The target was flavodoxin from Allisonella.

Target sequence: MEKMNMSKRVAYFSCSGTTRRKAEQLAERVGADLFEIRASEPYTSADVRWWNPWSRCVKEHKDETCRPEFEALPNLSGVDEIWIGYPIWWYTHPRIIDTFFEQADLEGKTVHLFATSGGSGIEDSESQRREAFPDIHIVDGKRL

Starting binder sequence: QSEEEEMLDTYKFFLELIIRHPKKEGKKEEAREAYEALKSGDPKVTASVVDGKLVVNGVTFPLDFDQ

Structure prediction before any mutation:
């Protein structure tokens, strides 16, 4: 008898807690363990003042090469399926998600994307992720 | 670079986000016009952020950002 060892993970980045709440609900529905992508320098309320040209979020978004660091990589050994979630920042993902995709061991896994937003979809972020990482098996993206 | 120049550069950057994204169909021409107005350096051009929207010469542009 062949023993199947399937493991599911929900990884997410959140500032205000909206994405965290959606990630928790998703993890419960699919039977996955949670992992928070915690920025090494936590985002303060001033850092997410999107209307302020000197705020961290604006500076990071303007610099497409910006790679904000996060505290720890998840151990994805034995993980077959991962959902990666984030808030939408100006029609796409925050730069810390670029860092996560560059560093996490995602090849060979089924990858789902999800996002929270006031109205924008995940399509631009999903397209950018597929283009940048053609060897990662991204199967869908959903706005939750 | 002065604070005014940084602010104008950032407003132009926000307009570029709208111009480049196809799903902002109803605002692309207005965003391009606002961008060129800011680029011109004309002191009569007005720009500010009010209630989560960029306003250039009275025309509003929503900025999508989820915290």
């Amino acid at each position: 008898m062949e023993k199947m060892n399937m493991s599911k993970r929900v990884a997410y980045f959140s500032c205000s807690g909206t994405t965290r709440r959606k990630a928790e609900q998703l993890a419960e529905r699919v039977g996955a363990d949670l992992f928070e992508i915690r920025a090494s320098e936590p985002y303060t309320s001033a850092d997410v003042r999107w209307w302020n040209p000197w705020s961290r979020c604006v500076k990071e978004h303007k610099d497409e090469t910006c790679r904000p660091e996060f505290e720890a990589l998840p151990n994805l050994s034995g993980v077959d399926e991962i959902w990666i979630g984030y808030p939408i920042w100006w029609y796409t993902h925050p730069r810390i998600i670029d860092t996560f995709f560059e560093q996490a061991d995602l090849e060979g896994k089924t990858v789902h994307l999800f996002a929270t937003s006031g109205g924008s979809g995940i399509e631009d972020s999903e397209s950018q992720r597929r283009e940048a990482f053609p060897d990662i098996h991204i199967v869908d993206g959903k706005r939750l | 670079q002065s604070e005014e120049e940084e602010m104008l550069d950032t407003y132009k950057f926000f307009l570029e986000l709208i111009i480049r994204h196809p799903k902002k169909e109803g605002k692309k021409e207005e965003a391009r016009e606002a961008y060129e107005a800011l680029k011109s350096g004309d002191p009569k051009v007005t720009a500010s952020v009010v209630d989560g929207k960029l306003v250039v010469n009275g025309v509003t542009f929503p900025l999508d950002f989820d915290q």

All structures and binding effects described here were predicted by computation, and none was measured in a laboratory.

## Step 1: L17F, K24Y, Q67F

Binder Leu17, in the first helix, lay against target Trp90 and Tyr91, and loop residue Lys24 also touched Tyr91. The binder's terminal Gln67 hydrogen-bonded to target Ser16 and Val48. When L17F, K24Y and Q67F were modeled, the complex was destabilized. No reliable binding arrangement emerged, so contacts could not explain the loss.

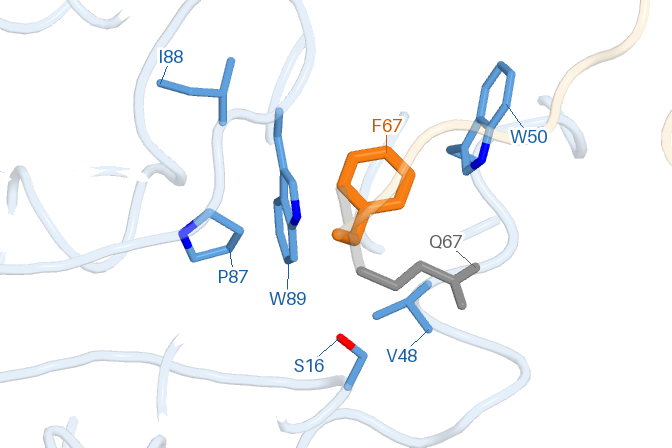
Q67F is shown near target Ser16, Val48, Trp50 and Trp89, with the old side chain gray, the new one orange and target residues blue. In every panel, a dashed line is a polar contact in that particular model; the description keeps to bonds found in a majority of the models.

## Step 2: K24L, Q67L

Binder Lys24 and Gln67, which touched target Tyr91 and Ser16/Val48 respectively, both became leucine. Under these replacements, the predicted interface was neither stronger nor weaker, and the parent sequence stood. Leu24 still met Tyr91, while Leu67 lay against Val48 and kept the backbone bonds to Ser16. Such bonds need no particular side chain, which may explain the tolerance.

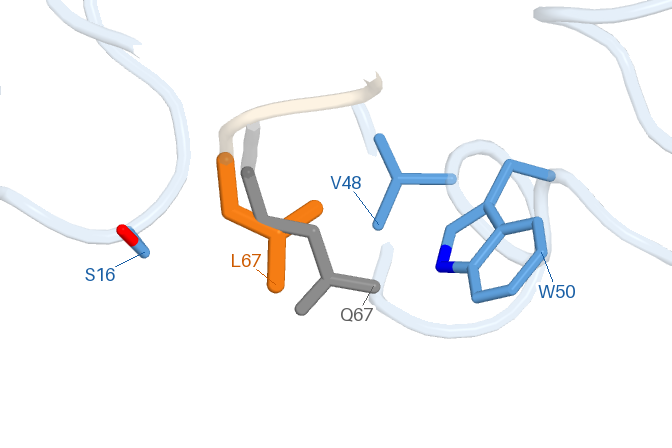
Q67L is shown with target Ser16, Val48 and Trp50.

## Step 3: F65V

Phe65, in the binder's tail, sat among target Val48, Trp50, Cys57, Trp89 and Trp90. According to the calculations, F65V appeared to compromise binding. The binder could no longer be placed with confidence, possibly because valine alone did not make up for the lost ring in this setting.

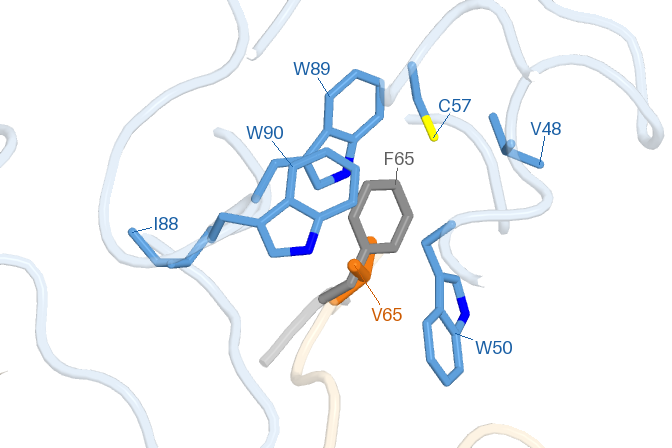
F65V is shown among target Val48, Trp50, Cys57, Trp89 and Trp90.

## Step 4: L17I, K24D, F65P

These replacements altered binder Leu17 and Lys24, both next to target Tyr91, and Phe65 in the tryptophan-lined pocket. With all three made, binding was predicted to be comparable, and the parent sequence was retained.

Ile17 kept leucine's partners, Asp24 had no lasting contact, and Pro65 met target Trp50, Trp89 and Trp90. The binder shifted, and its backbone bond to Trp90 passed from Asp64 to Pro65. This repositioning may have offset the missing phenyl ring.

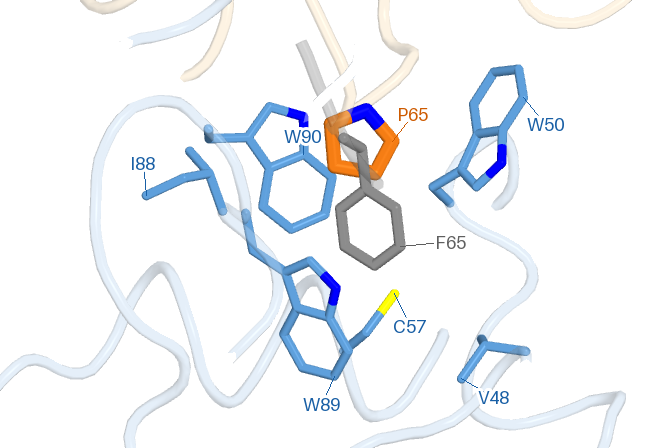
F65P is shown among target Val48, Trp50, Cys57, Trp89 and Trp90.

## Step 5: T10L, P22D

Binder Thr10, in the first helix, touched target Pro53 and hydrogen-bonded to Lys62, whereas loop residue Pro22 had no stable partner. In a phrase, the prediction for T10L with P22D was much better, and this became the parent sequence.

Leu10 gave up the hydrogen bond but nestled against target Trp51, Pro53 and Val58, a nonpolar patch that plausibly suited it better than threonine. Asp22 hydrogen-bonded to target Tyr91, whose hydroxyl makes a natural partner for a carboxylate. Either replacement, or both, could have produced the gain.

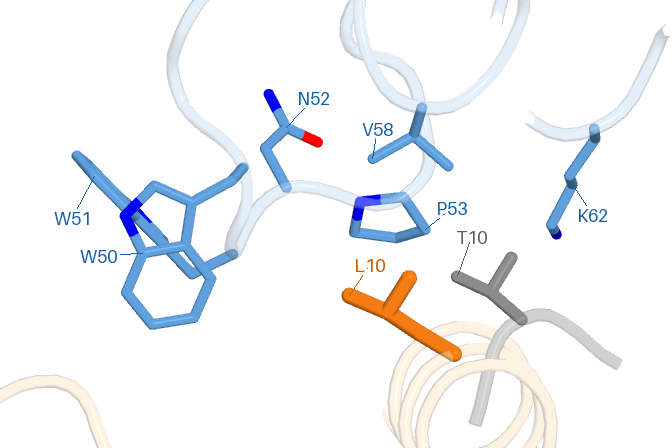
T10L is shown with target Trp51, Pro53, Val58 and Lys62.

## Step 6: F14V

Phe14, on the same binder helix, rested against target Trp50 and Trp90. When F14V was applied, predicted binding went down. Valine reached Trp50 but not Trp90, suggesting that a large side chain was needed to span the two rings.

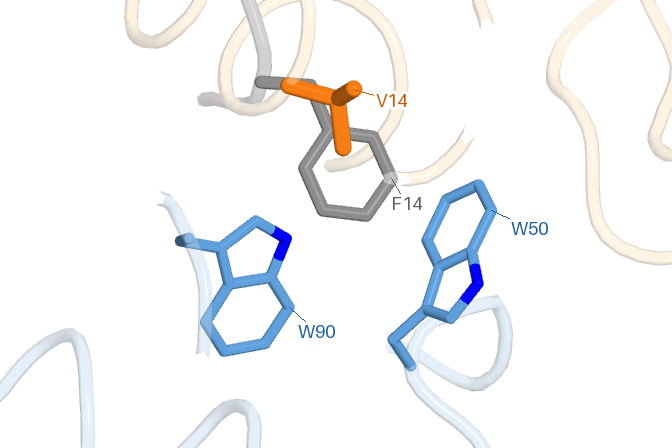
F14V is shown with target Trp50 and Trp90.

## Step 7: E3Q

Glu3, near the start of the binder helix, leaned on target Trp54. When E3Q was modeled, the complex was essentially unaffected, and the replacement was not kept. Glutamine made the same contact, so the charge probably mattered little.

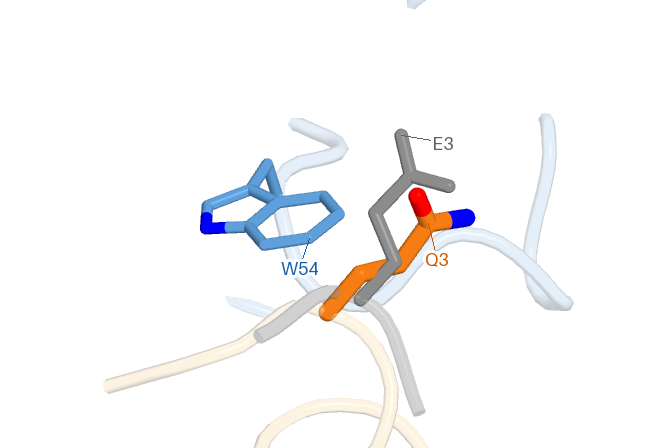
E3Q is shown beside target Trp54.

## Step 8: L10A, D22E, Q67R

Binder Leu10 covered the patch around target Pro53, Asp22 bonded to Tyr91, and Gln67 met Cys15, Ser16 and Val48. Under L10A, D22E and Q67R, the predicted interface became much weaker.

Ala10 retained only target Pro53, the longer Glu22 lost Tyr91, and Arg67 traded Val48 for Trp50. Losing the contacts gained in step 5 was a likely cause, although arginine may have contributed.

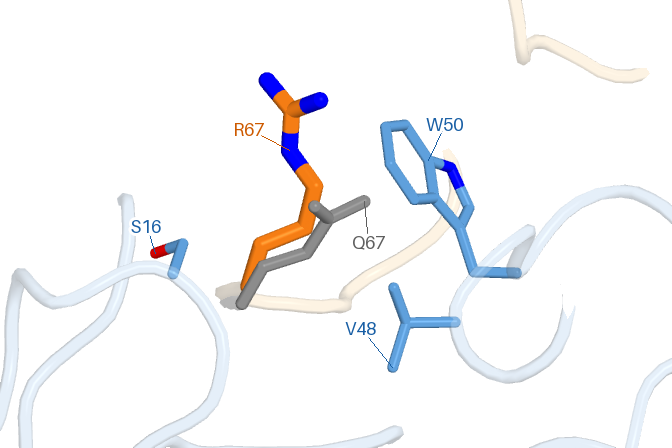
Q67R is shown with target Ser16, Val48 and Trp50.

## Step 9: M7R, F13A, H21W

Along the binder helix, Met7 touched target Pro53, Phe13 lay on His61 and Lys62, and His21 met Tyr91. In the calculations, these three replacements appeared to compromise binding severely.

Arg7 only grazed Pro53, and Ala13 lost its partners. Trp21 added contacts with target Asp124 and Gln128, but these did not rescue the design. Removing the ring at binder position 13 was a plausible, unproven cause.

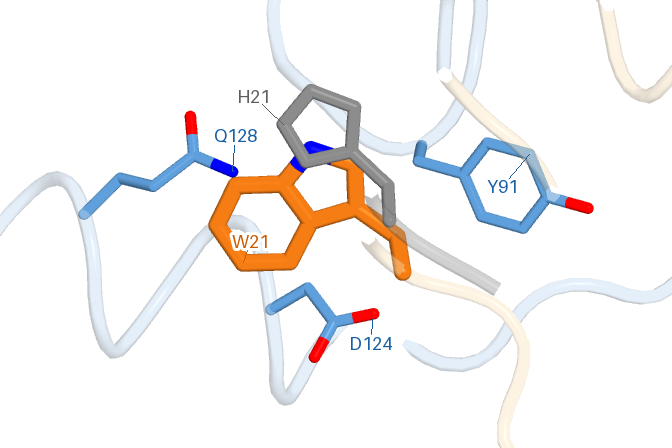
H21W is shown with target Tyr91, Asp124 and Gln128.

## Step 10: F13V, V49I, F65L

Binder Phe13 rested on target His61 and Lys62, strand residue Val49 touched Trp50, and Phe65 occupied the pocket. With all three replaced, binding was predicted to be far poorer. No dependable placement was found, leaving it unclear whether the removal of two aromatic rings or the bulkier Ile49 was responsible.

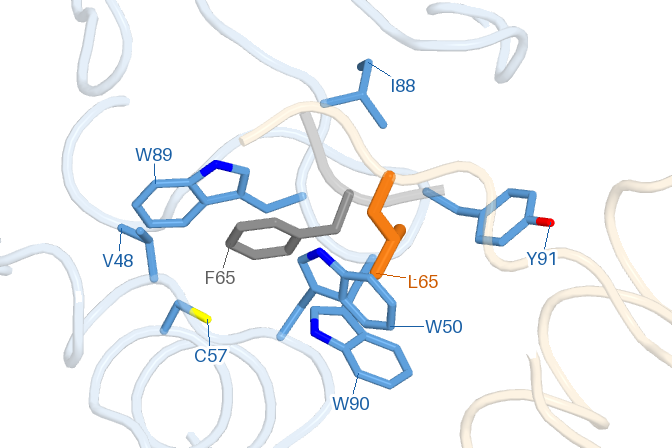
F65L is shown among target Val48, Trp50, Cys57, Trp89 and Trp90.

## Step 11: F13W

Binder Phe13, lying on target His61 and Lys62, was replaced alone. In a word, the prediction for F13W was better, and it entered the parent sequence. Tryptophan kept both partners and also reached target Val58 and Trp90. Its larger ring system probably buried more surface between the target's helix and the neighboring aromatic loop.

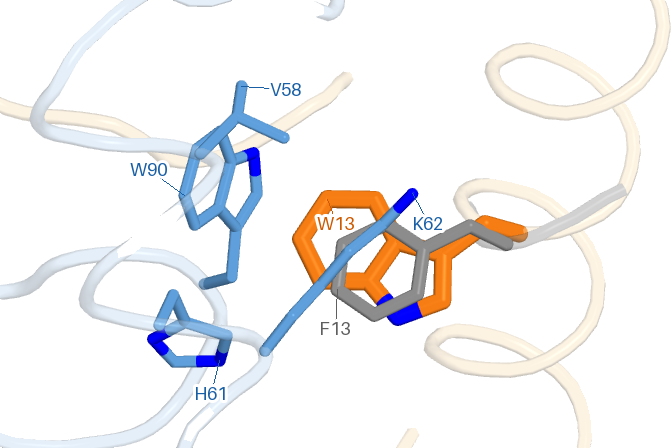
F13W is shown with target Val58, His61, Lys62 and Trp90.

## Step 12: F65V

Binder Phe65 still filled the pocket of target Val48, Trp50, Cys57, Trp89 and Trp90. When F65V was applied to the current parent, predicted binding fell. Valine touched only Trp50 and Trp90, and the adjacent binder Asp64 lost hydrogen bonds to target Gly118 and Gly119. With the tail arranged this way, valine apparently could not reach across the pocket.

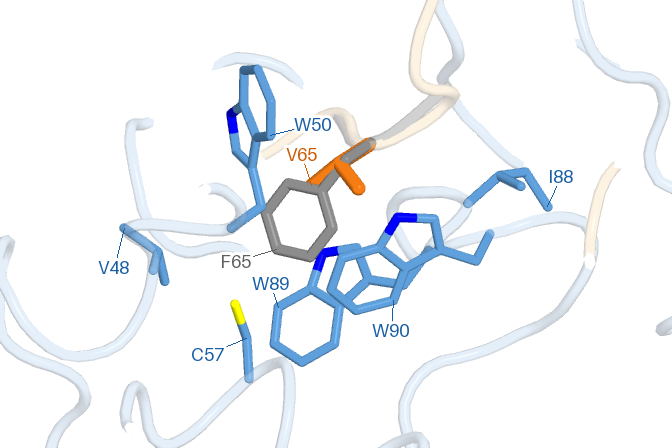
F65V is shown with target Val48, Trp50, Cys57, Trp89 and Trp90.

## Step 13: H21K, A47V

Binder His21 lay against target Tyr91, while strand residue Ala47 had no persistent target contact. When H21K and A47V were modeled, the complex was strongly destabilized. Lys21 still touched Tyr91, Val47 stayed off the target, and binder Trp13 lost target Val58. These modest changes did not account for so large a drop.

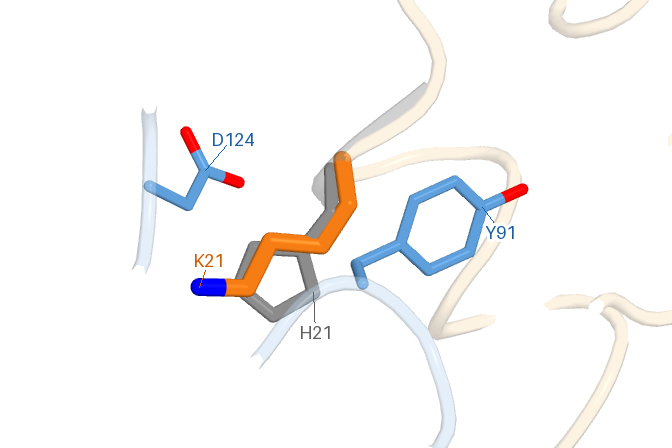
H21K is shown with target Tyr91 and Asp124.

## Step 14: F14L, H21I, G52I

Binder Phe14 bridged target Trp50 and Trp90, His21 met Tyr91, and loop residue Gly52 brushed Trp50. Under F14L, H21I and G52I, the modeled interface became far weaker.

Ile21 touched target Tyr91 and Asp124, and Ile52 lay against Trp50. However, Leu14 reached only Trp90, and binder Asp22 lost Tyr91. The broken bridge echoed step 6, though replacing glycine could also have strained the binder's loop.

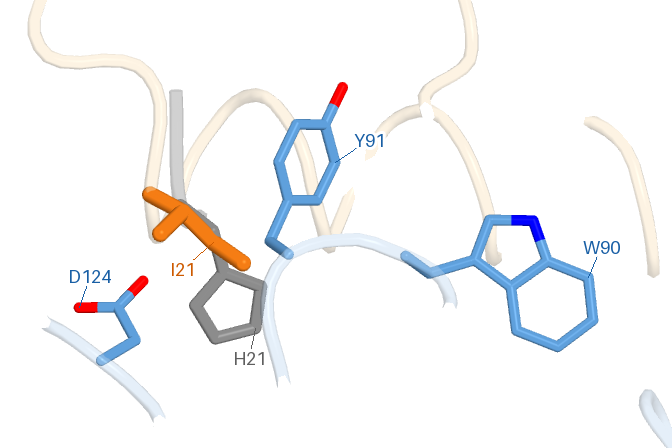
H21I is shown with target Trp90, Tyr91 and Asp124.

## Step 15: M7R, D64P, F65V

Binder Met7 touched target Pro53. Asp64 hydrogen-bonded to the target loop from Gly118 to Ser120 and to the Trp90 backbone, and Phe65 sat in the pocket. According to the calculations, M7R, D64P and F65V together appeared to boost binding, and all passed into the parent sequence.

Arg7 only skimmed target Trp51 and Pro53. Pro64 gave up the bonds to the glycine-rich loop, but lay against Trp50 and Trp90 and kept the Trp90 backbone bond. Val65 now reached all of phenylalanine's former partners, and binder Leu10 and Tyr11 gained Trp50. Proline may have shaped the tail so that valine fitted, although no variant separated its effect from that of Arg7.

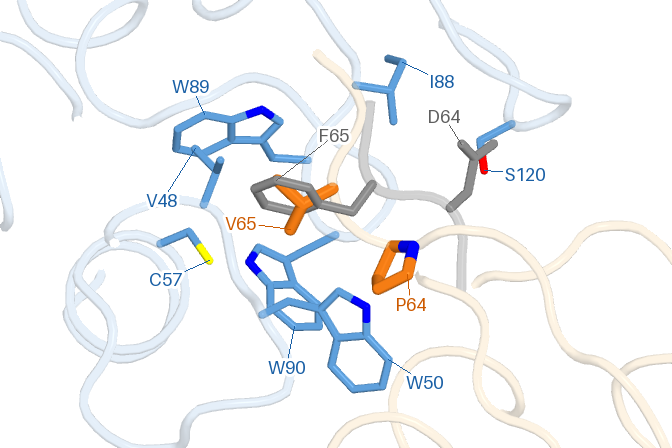
D64P and F65V are shown with target Val48, Trp50, Cys57, Trp89, Trp90 and Ser120.

## Step 16: E6I, I18F, L54N

In the binder helix, Glu6 touched target Pro53 and Trp54, and Ile18 touched Tyr91. Leu54, in the binder's second strand, met Trp50. With all three replaced, binding was expected to be much poorer.

Each new residue kept the same partners, and binder Leu10 lost Trp50. The contacts explained little, though a polar asparagine may have been ill suited to a nonpolar site beside tryptophan.

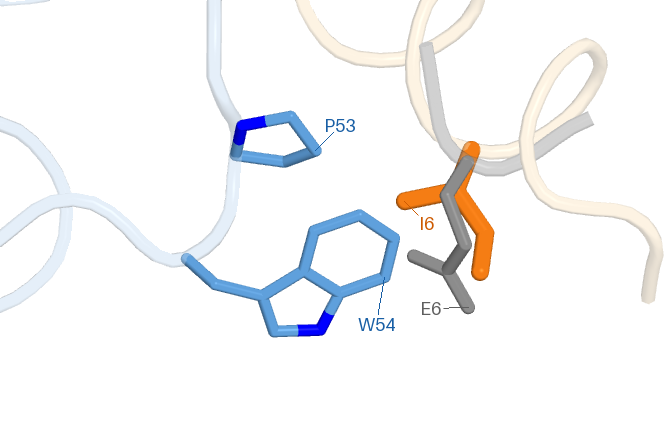
E6I is shown with target Pro53 and Trp54.

## Step 17: R7M, H21K, V65P

Binder Arg7 grazed target Trp51 and Pro53, His21 lay on Tyr91, and Val65 occupied the pocket. In a phrase, the prediction for R7M, H21K and V65P was far worse.

Met7 settled on Pro53, and Lys21 formed a salt bridge with target Asp124, but binder Lys23 lost its own. Pro65 touched only Trp50 and Trp89, and binder Leu10 and Tyr11 both left Trp50. Looser packing around the tryptophans may have outweighed an exchange of salt bridges.

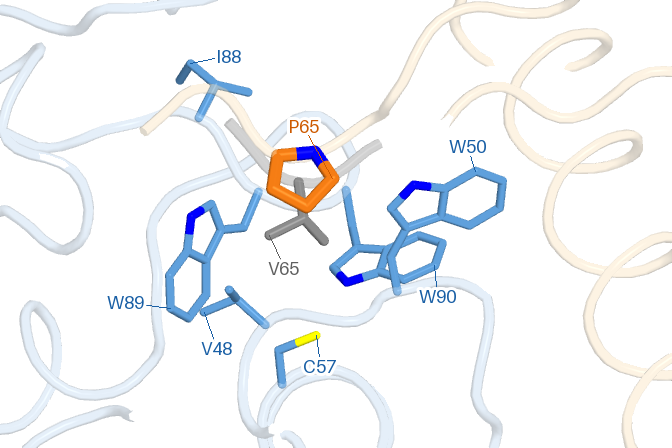
V65P is shown among target Val48, Trp50, Cys57, Trp89 and Trp90.

## The resulting design

The best design was that of step 15, carrying M7R, T10L, F13W, P22D, D64P and F65V. Its interface was modeled with confidence, and it was predicted to bind far better than the starting binder.

Final binder sequence: QSEEEERLDLYKWFLELIIRHDKKEGKKEEAREAYEALKSGDPKVTASVVDGKLVVNGVTFPLPVDQ

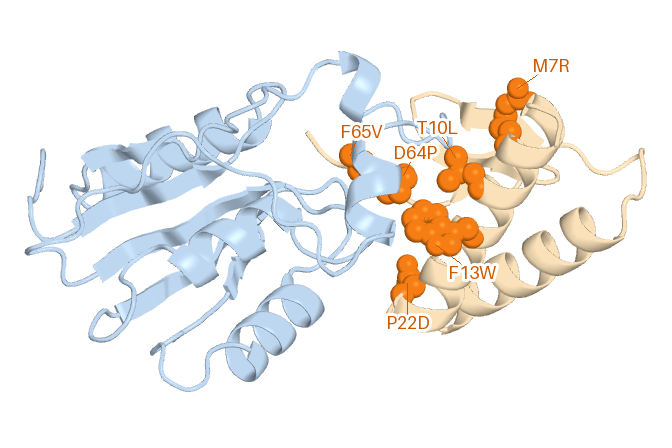
The final complex is shown with the target pale blue, the binder pale orange and the side chains that differ from the start as orange spheres.

The predictions favored close nonpolar packing around target Trp50, Trp90 and Tyr91. On the binder helix, this meant leucine at position 10 against Trp50, Trp51, Pro53 and Val58, tryptophan at 13 against His61, Lys62 and Trp90, and phenylalanine at 14 spanning Trp50 and Trp90. Nearby, binder His21 and Asp22 met target Tyr91, and Lys23 paired with Asp124. In the tail, backbone bonds ran from binder positions 64 and 66 to target Trp90 and Ile88. Position 65 favored a nonpolar residue matched to its context: phenylalanine over valine beside Asp64, although valine served alongside Pro64 and Arg7.

The predictions argued against shrinking binder Phe14. Designs that shrank positions 10 or 13, lengthened Asp22 or replaced His21 also fared badly, though always with other replacements present. Binder position 3 tolerated loss of its charge, and positions 24 and 67 accepted leucine together. An added contact or salt bridge was no assurance of better predicted binding, particularly when packing on the target's aromatic residues was lost.